# Fitting a helical minibinder to an anti-sigma factor antagonist

The target is an anti-sigma factor antagonist from Streptosporangiaceae. Its mostly helical site mixes nonpolar side chains and small residues with charged and polar groups. The chemical problem is to cover the greasy surface closely without crowding it or burying polar atoms that have no partner.

Target sequence: MAELHISTEPITSDAGDGGSSGSLGVVTVRGTLDFITHEAASELFDKAFAQYGPHLVMDLLGLDFLDSRATGLLVSCWKRALDEGGWLALVAVEKGAARALWITGLASHVPVFPTVEAALAAAPPRAPQ

Starting binder, a 73-residue miniprotein: HEEEFDEEEEEELKEIIEFLKEFIEYLKELLKKADPEDPKTMEWLKKLLENAAEQLEIFMEEFEEFIRRFRRQ

The predicted pose of the binder on its target:
Amino acid sequence: MAELHISTEPITSDAGDGGSSGSLGVVTVRGTLDFITHEAASELFDKAFAQYGPHLVMDLLGLDFLDSRATGLLVSCWKRALDEGGWLALVAVEKGAARALWITGLASHVPVFPTVEAALAAAPPRAPQ
Amino acid sequence: HEEEFDEEEEEELKEIIEFLKEFIEYLKELLKKADPEDPKTMEWLKKLLENAAEQLEIFMEEFEEFIRRFRRQ
Repeated sequence: MAELHISTEPITSDAGDGGSSGSLGVVTVRGTLDFITHEAASELFDKAFAQYGPHLVMDLLGLDFLDSRATGLLVSCWKRALDEGGWLALVAVEKGAARALWITGLASHVPVFPTVEAALAAAPPRAPQ
Repeated sequence: HEEEFDEEEEEELKEIIEFLKEFIEYLKELLKKADPEDPKTMEWLKKLLENAAEQLEIFMEEFEEFIRRFRRQ
């Protein structure tokens, strides 16, 4: 049985605004993201977008496997972030389970960072300016 | 010392090629479903598709070179 674990945590400590809405979310993905699990993943990604708006960091370092259709799901997520005026970055390394990002050339079109900390440092301001 | 047949390299190239073919099909499906009145999405998907097709060509050429080196000898 393919297993997928997704959790989302807010990054709001420096803002101190007291609200949870409009925070940047860090979505941690572990296990297998493939054709079997991708529908469940899509629903959880939709929930993350609804909760944090279009400002997400997707941490893929814990992936064990990523197939071609699930890679397309990530494309759809990035497109949604752009359409909603937000920002989406991926955390992955080329030698890991998410090497598809480099094989497909997606790493040239989507922000990819080697650590969550690097992605957070690059995140744009989330309040309207 | 002769080159050893590398089952991992052959299998890796096959997997990459199949991955790219499937990803390209998914992008074509996204392109078919894209709103024709959203030229930004259409252009973006076409760029991704073009890039994936270029990657597929690169890896197919690498696979052919691998076969020429190890299976025709």

All structures and binding effects described here come from computation, and none has been measured. Each design is compared with the parent sequence, meaning the best one so far. Mutations are always in the binder, which meets the target through helices 1 and 2.

## Design 1: W44L

Problem: What happens when a bulky tryptophan in helix 2 becomes leucine?

Solution: With W44L, predicted binding is essentially unchanged. W44 lies against target V75, W78 and K79, whereas leucine keeps only W78. Binder F23 also loses target L106, and binder N51 its hydrogen bond to the target G105 backbone. The large ring appears dispensable, but the parent sequence stays.

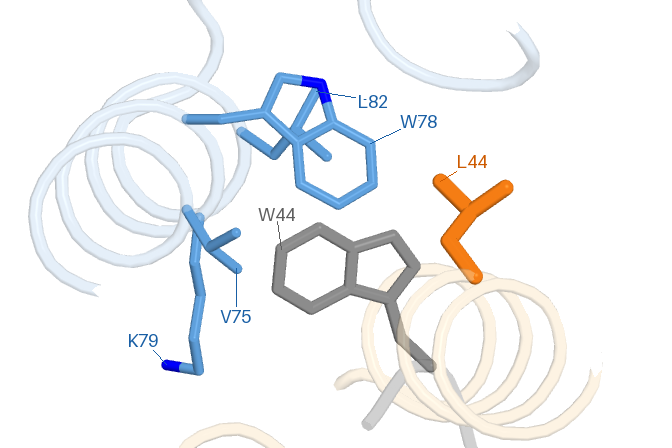
W44L near target V75, W78, K79 and L82, with the old side chain gray, the new one orange and target residues blue. Each close-up shows one of several predicted models, with close polar atoms joined by dashes; a bond that most other predictions lack is treated as absent in the text.

## Design 2: F19Y and E29G

Problem: How does helix 1 respond to gaining a hydroxyl and losing a glutamate?

Solution: F19Y with E29G performs about like the parent sequence in silico and is not kept. Tyrosine preserves phenylalanine's packing against target D67, S68, A100 and T104, adding hydrogen bonds to T71 and the backbone of L66 and D67. Position 29 has no lasting contact either way, and binder F23 loses target L106. The new bonds may only repay the cost of taking a hydroxyl out of water.

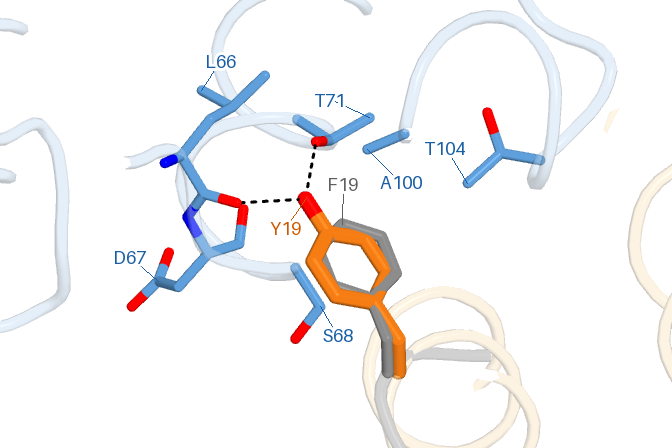
F19Y among target L66, D67, S68, T71, A100 and T104.

## Design 3: L20F

Problem: What does an aromatic ring do in place of this helix 1 leucine?

Solution: L20F is expected to reduce affinity and is dropped. L20 rests against target I103 and T104. The variant has no reliable modelled placement, so its contacts are unknown, but a rigid ring may fit poorly where leucine sits comfortably.

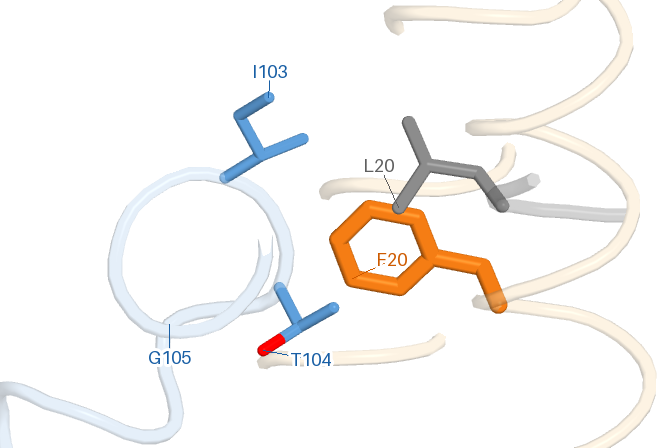
L20F beside target I103, T104 and G105.

## Design 4: N51T

Problem: How does threonine compare with asparagine in helix 2?

Solution: N51T is predicted to bind far more tightly and becomes the parent sequence. Asparagine hydrogen-bonds to the backbone of target T104 and G105. Threonine instead nestles against G105 and H109 and hydrogen-bonds to H109. Its methyl and hydroxyl groups probably suit a spot offering both close packing and a polar partner.

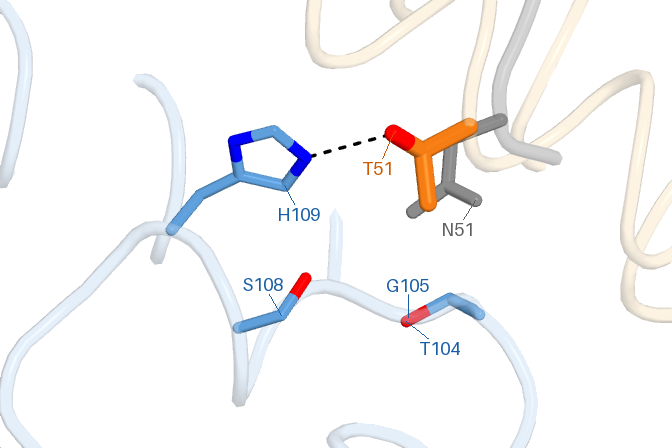
N51T with target T104, G105, S108 and H109.

## Design 5: F19L and T41N

Problem: What follows from leucine replacing a ring in helix 1 and an amide entering helix 2?

Solution: The F19L and T41N design underperforms in silico and is set aside. Of the target residues that F19 covers, leucine retains only A100. N41 keeps threonine's contact with target K79 and adds a hydrogen bond to it. Binder L27, L48 and Q55 lose target V75, L106 and T104, respectively. Reduced packing is a plausible cause, though neither mutation is tested alone.

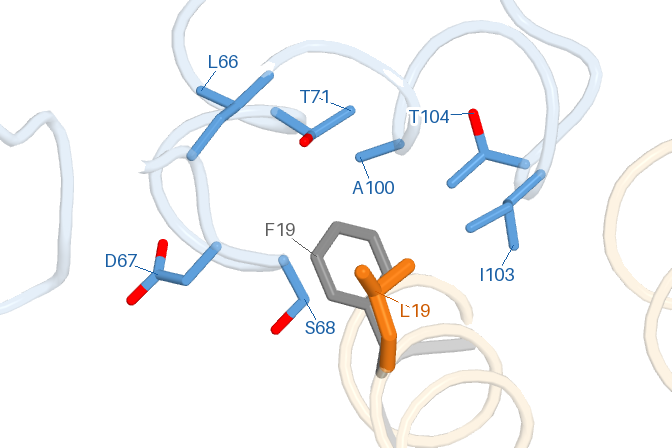
F19L near target D67, S68, A100 and T104.

## Design 6: T41G

Problem: Does it matter if position 41, early in helix 2, has no side chain?

Solution: T41G leaves predicted binding about level, and the parent sequence stands. Threonine leans on target K79, which glycine only grazes. This contact seems to contribute little.

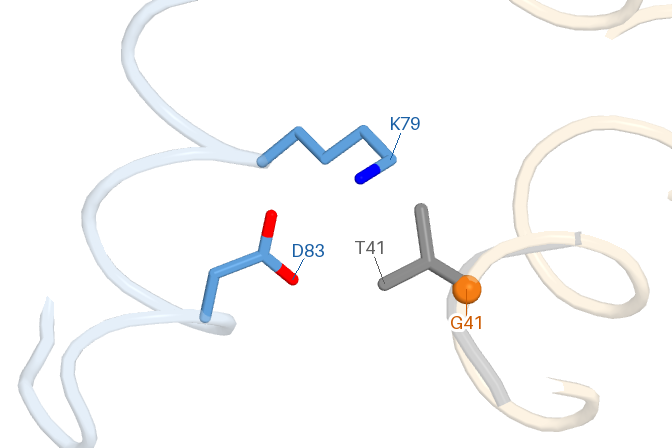
T41G near target K79 and D83.

## Design 7: Y26S and L30N

Problem: What is the effect of two small polar residues in helix 1?

Solution: Predicted binding is reduced by Y26S with L30N, so neither is retained. Y26 covers target G72 and hydrogen-bonds to S76, while serine scarcely reaches G72. L30 only brushes target G72, V75 and S76, and N30 hydrogen-bonds to S76. Binder W44 gains target V110, but binder Q55 loses T104. The pair may leave too little nonpolar surface facing this target helix.

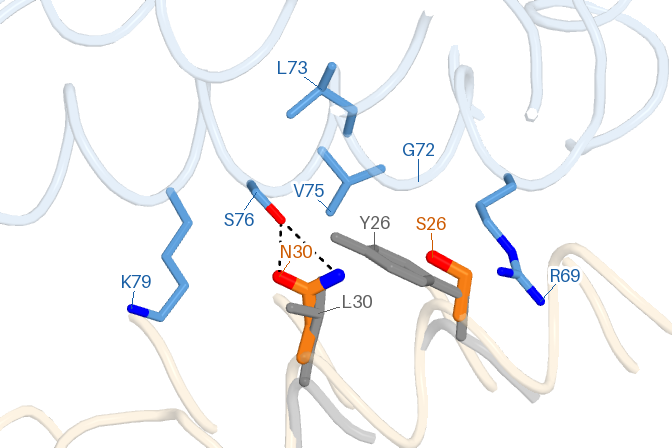
Y26S and L30N facing target G72, V75 and S76.

## Design 8: Y26V and Q55K

Problem: How does valine in helix 1 fare together with lysine in helix 2?

Solution: Y26V with Q55K is expected to enhance affinity, and both join the parent sequence. Valine gives up tyrosine's contacts with target G72 and S76 and meets R69, while binder F23 also loses G72. Lysine loses glutamine's hydrogen bond to the target I103 backbone but extends its packing from I103 and T104 to G105. Either new contact could help. Since the tyrosine is not essential, its removal alone is an unlikely explanation for design 7.

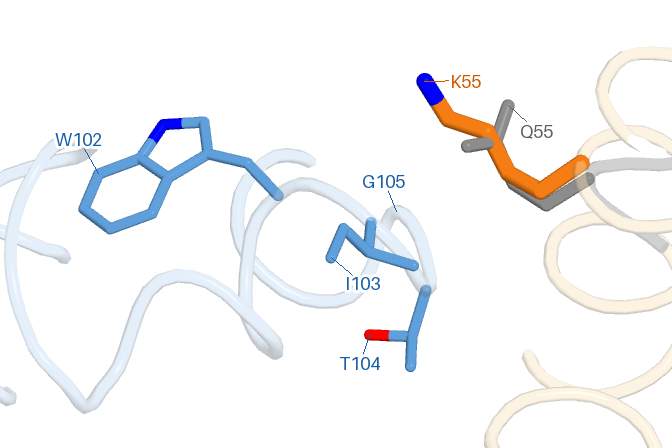
Q55K alongside target W102, I103, T104 and G105.

## Design 9: A52K

Problem: What happens when a helix 2 alanine grows into lysine?

Solution: A52K is predicted to bind far more weakly and is discarded. Alanine makes only glancing contact with target T104, and the variant yields no dependable complex. A lightly touching residue may still occupy a space too tight for a long, charged chain.

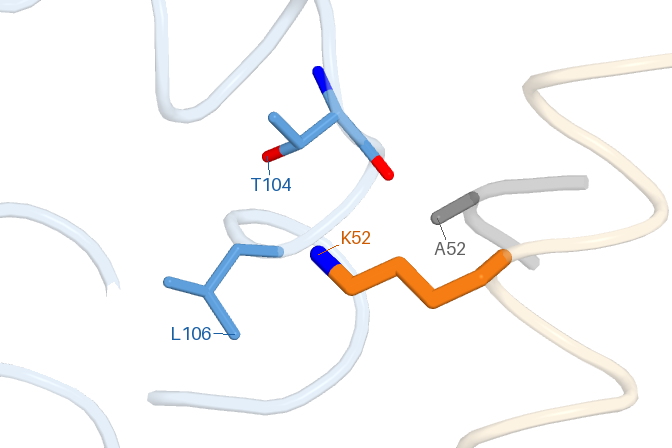
A52K laid onto the earlier design's pose, near target T104 and L106.

## Design 10: L48K

Problem: How does lysine compare with leucine midway along helix 2?

Solution: L48K underperforms badly in silico, so leucine stays. L48 touches target V75, L106 and H109. Lysine keeps L106 and H109 and even hydrogen-bonds to the histidine, but loses V75. That bond probably cannot compensate for placing a charge in largely nonpolar surroundings.

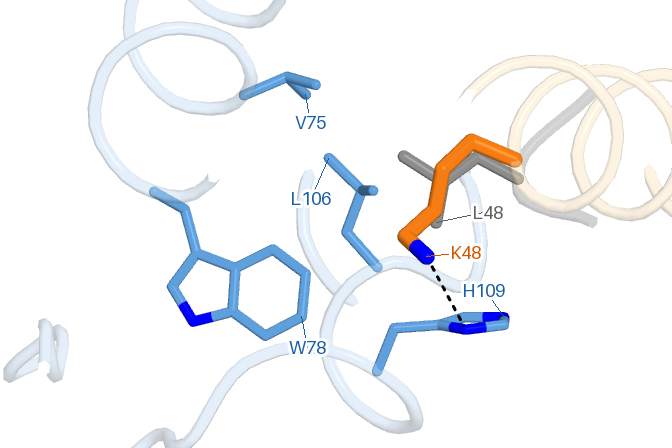
L48K among target V75, W78, L106 and H109.

## Design 11: F23P and K47N

Problem: What comes of proline in helix 1 combined with asparagine in helix 2?

Solution: Predicted binding is sharply reduced with F23P and K47N, and both are dropped. F23 sits against target T71, V75 and T104, whereas K47 hardly meets target H109. The variant cannot be placed with confidence. Proline is the likelier cause because it removes the ring and disrupts helical hydrogen bonding, but the pairing leaves this unproven.

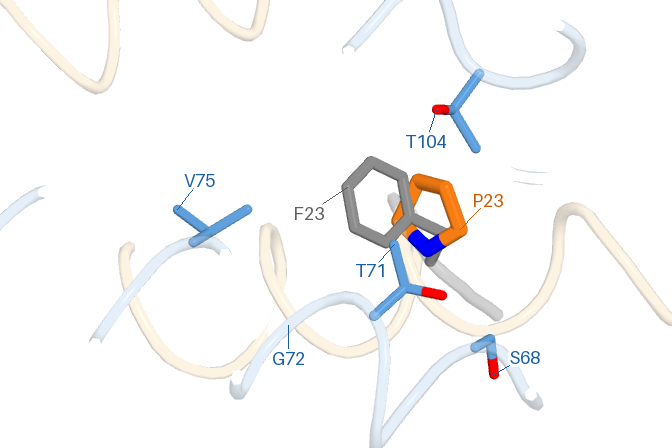
F23P laid onto the earlier design's pose, facing target T71, V75 and T104.

## Design 12: L30M and W44L

Problem: What happens when methionine enters helix 1 and the helix 2 tryptophan again becomes leucine?

Solution: L30M with W44L outperforms the parent sequence in silico and replaces it. L30 now contacts target V75, and methionine reaches S76 as well. L44 again keeps target W78 while releasing V75 and K79, and binder L48 gains W78. W44L alone is neutral in design 1, which hints at a role for the flexible methionine. The background has since changed, however, and the mutations may cooperate.

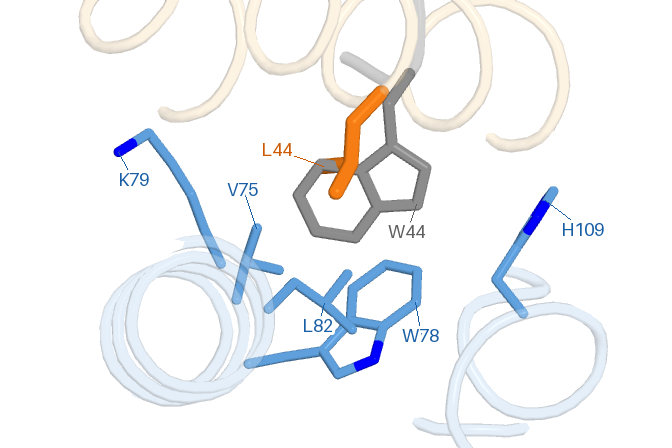
W44L near target V75, W78, K79, L82 and H109.

## Design 13: F23Y

Problem: What does a hydroxyl do on this helix 1 ring?

Solution: F23Y is predicted to bind about as tightly as the parent sequence and is not adopted. Tyrosine keeps target T71 and T104 but loses V75. The retained ring apparently provides enough packing, and the hydroxyl brings no evident benefit.

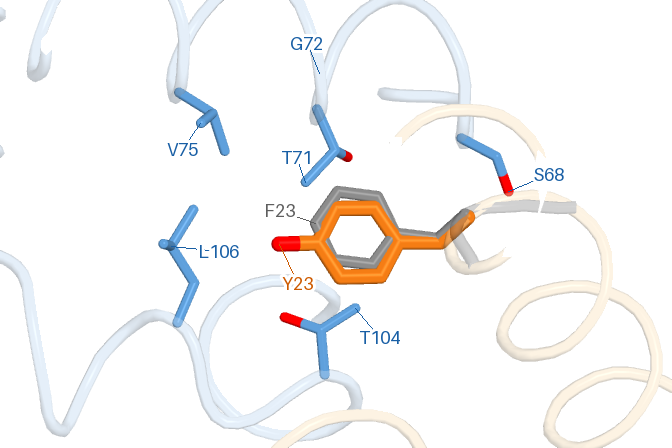
F23Y among target T71, V75, T104 and L106.

## Design 14: M30F

Problem: How does phenylalanine compare with the new methionine in helix 1?

Solution: M30F is expected to reduce affinity greatly, so methionine remains. M30 lies along target V75 and S76, but the variant finds no convincing binding arrangement. The space may accept an aliphatic chain yet exclude a broad, rigid ring.

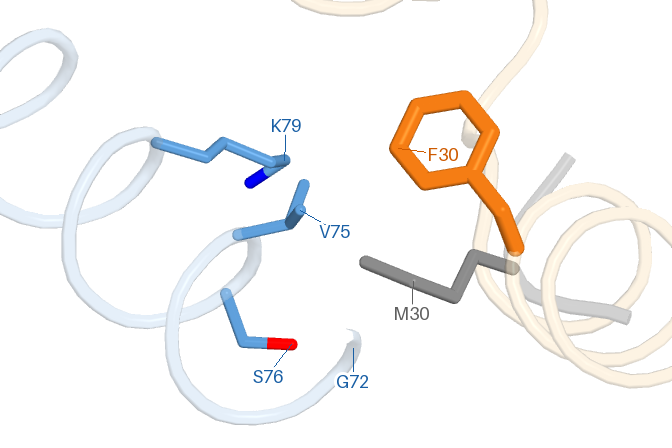
M30F laid onto the earlier design's pose, beside target V75 and S76.

## Design 15: F19A and L48E

Problem: What results from alanine in helix 1 and glutamate in helix 2?

Solution: The F19A and L48E design is predicted to bind much more weakly and is rejected. In the parent sequence, F19 covers target D67, S68, A100 and T104, while L48 meets V75, W78, L106 and H109. No trustworthy complex emerges for the variant. Losing the ring and burying a charge could each hurt, and their shares cannot be separated.

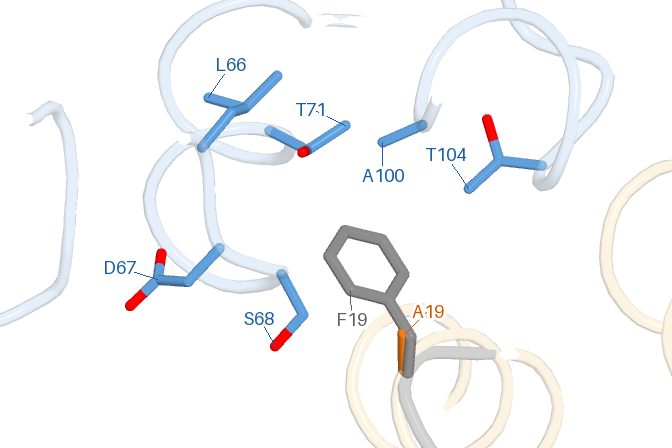
F19A laid onto the earlier design's pose, near target D67, S68, A100 and T104.

## Design 16: E22G

Problem: What happens when this helix 1 glutamate becomes glycine?

Solution: Predicted binding is virtually unchanged by E22G, and the parent sequence is retained. Glutamate hydrogen-bonds to target S68, which glycine only skims. The bond probably adds little because water can satisfy both partners.

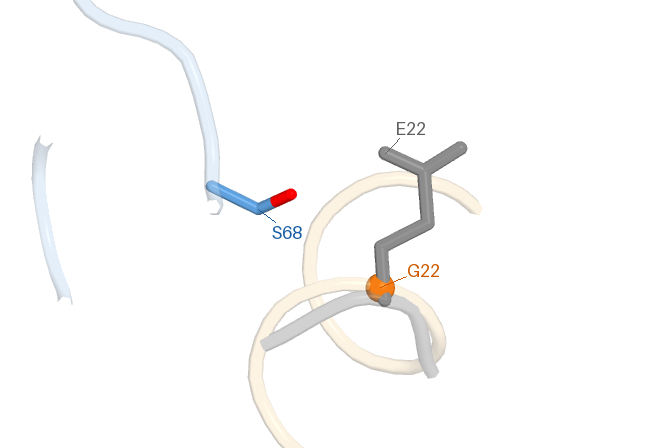
E22G next to target S68.

## The resulting binder

Design 12 is the best overall, carrying Y26V, L30M, W44L, N51T and Q55K. It far outperforms the starting binder in silico, with a confidently predicted interface.

Final sequence: HEEEFDEEEEEELKEIIEFLKEFIEVLKEMLKKADPEDPKTMELLKKLLETAAEKLEIFMEEFEEFIRRFRRQ

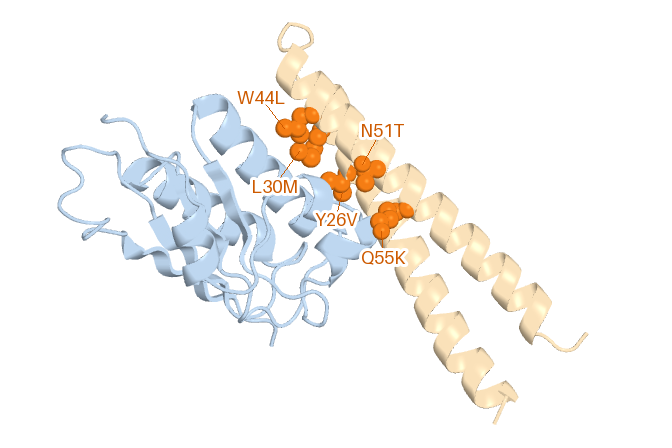
The whole final complex, with the target pale blue, the binder pale orange and side chains that differ from the start as orange spheres.

## What this target wants

The predictions favor a nonpolar core contributed by both helices. In helix 1, binder I16 and L20 cover target I103, while aromatic rings at 19 and 23 flank target T104. Phenylalanine or tyrosine serves at either position. Binder V26 meets target R69, and flexible M30 follows V75 and S76.

In helix 2, the predictions favor leucine at 48, among target V75, W78, L106 and H109, and leucine suffices at 44. Threonine at 51, which packs against and hydrogen-bonds to target H109, gives the clearest single gain. Binder K55, introduced together with V26, lies along target I103 to G105 and hydrogen-bonds to the W102 backbone in the final model.

Around this core, binder E12 and E29 form modelled salt bridges with target R99 and R69, though their value is not isolated. The contacts of binder E22 and T41 seem optional.

The predictions disfavor phenylalanine at 20 or 30, lysine in place of the small A52, and charge at 48. On evidence from paired mutations, they also caution against shrinking F19, placing proline at 23, or making both 26 and 30 small and polar. An added hydrogen bond looks most promising when close packing comes with it.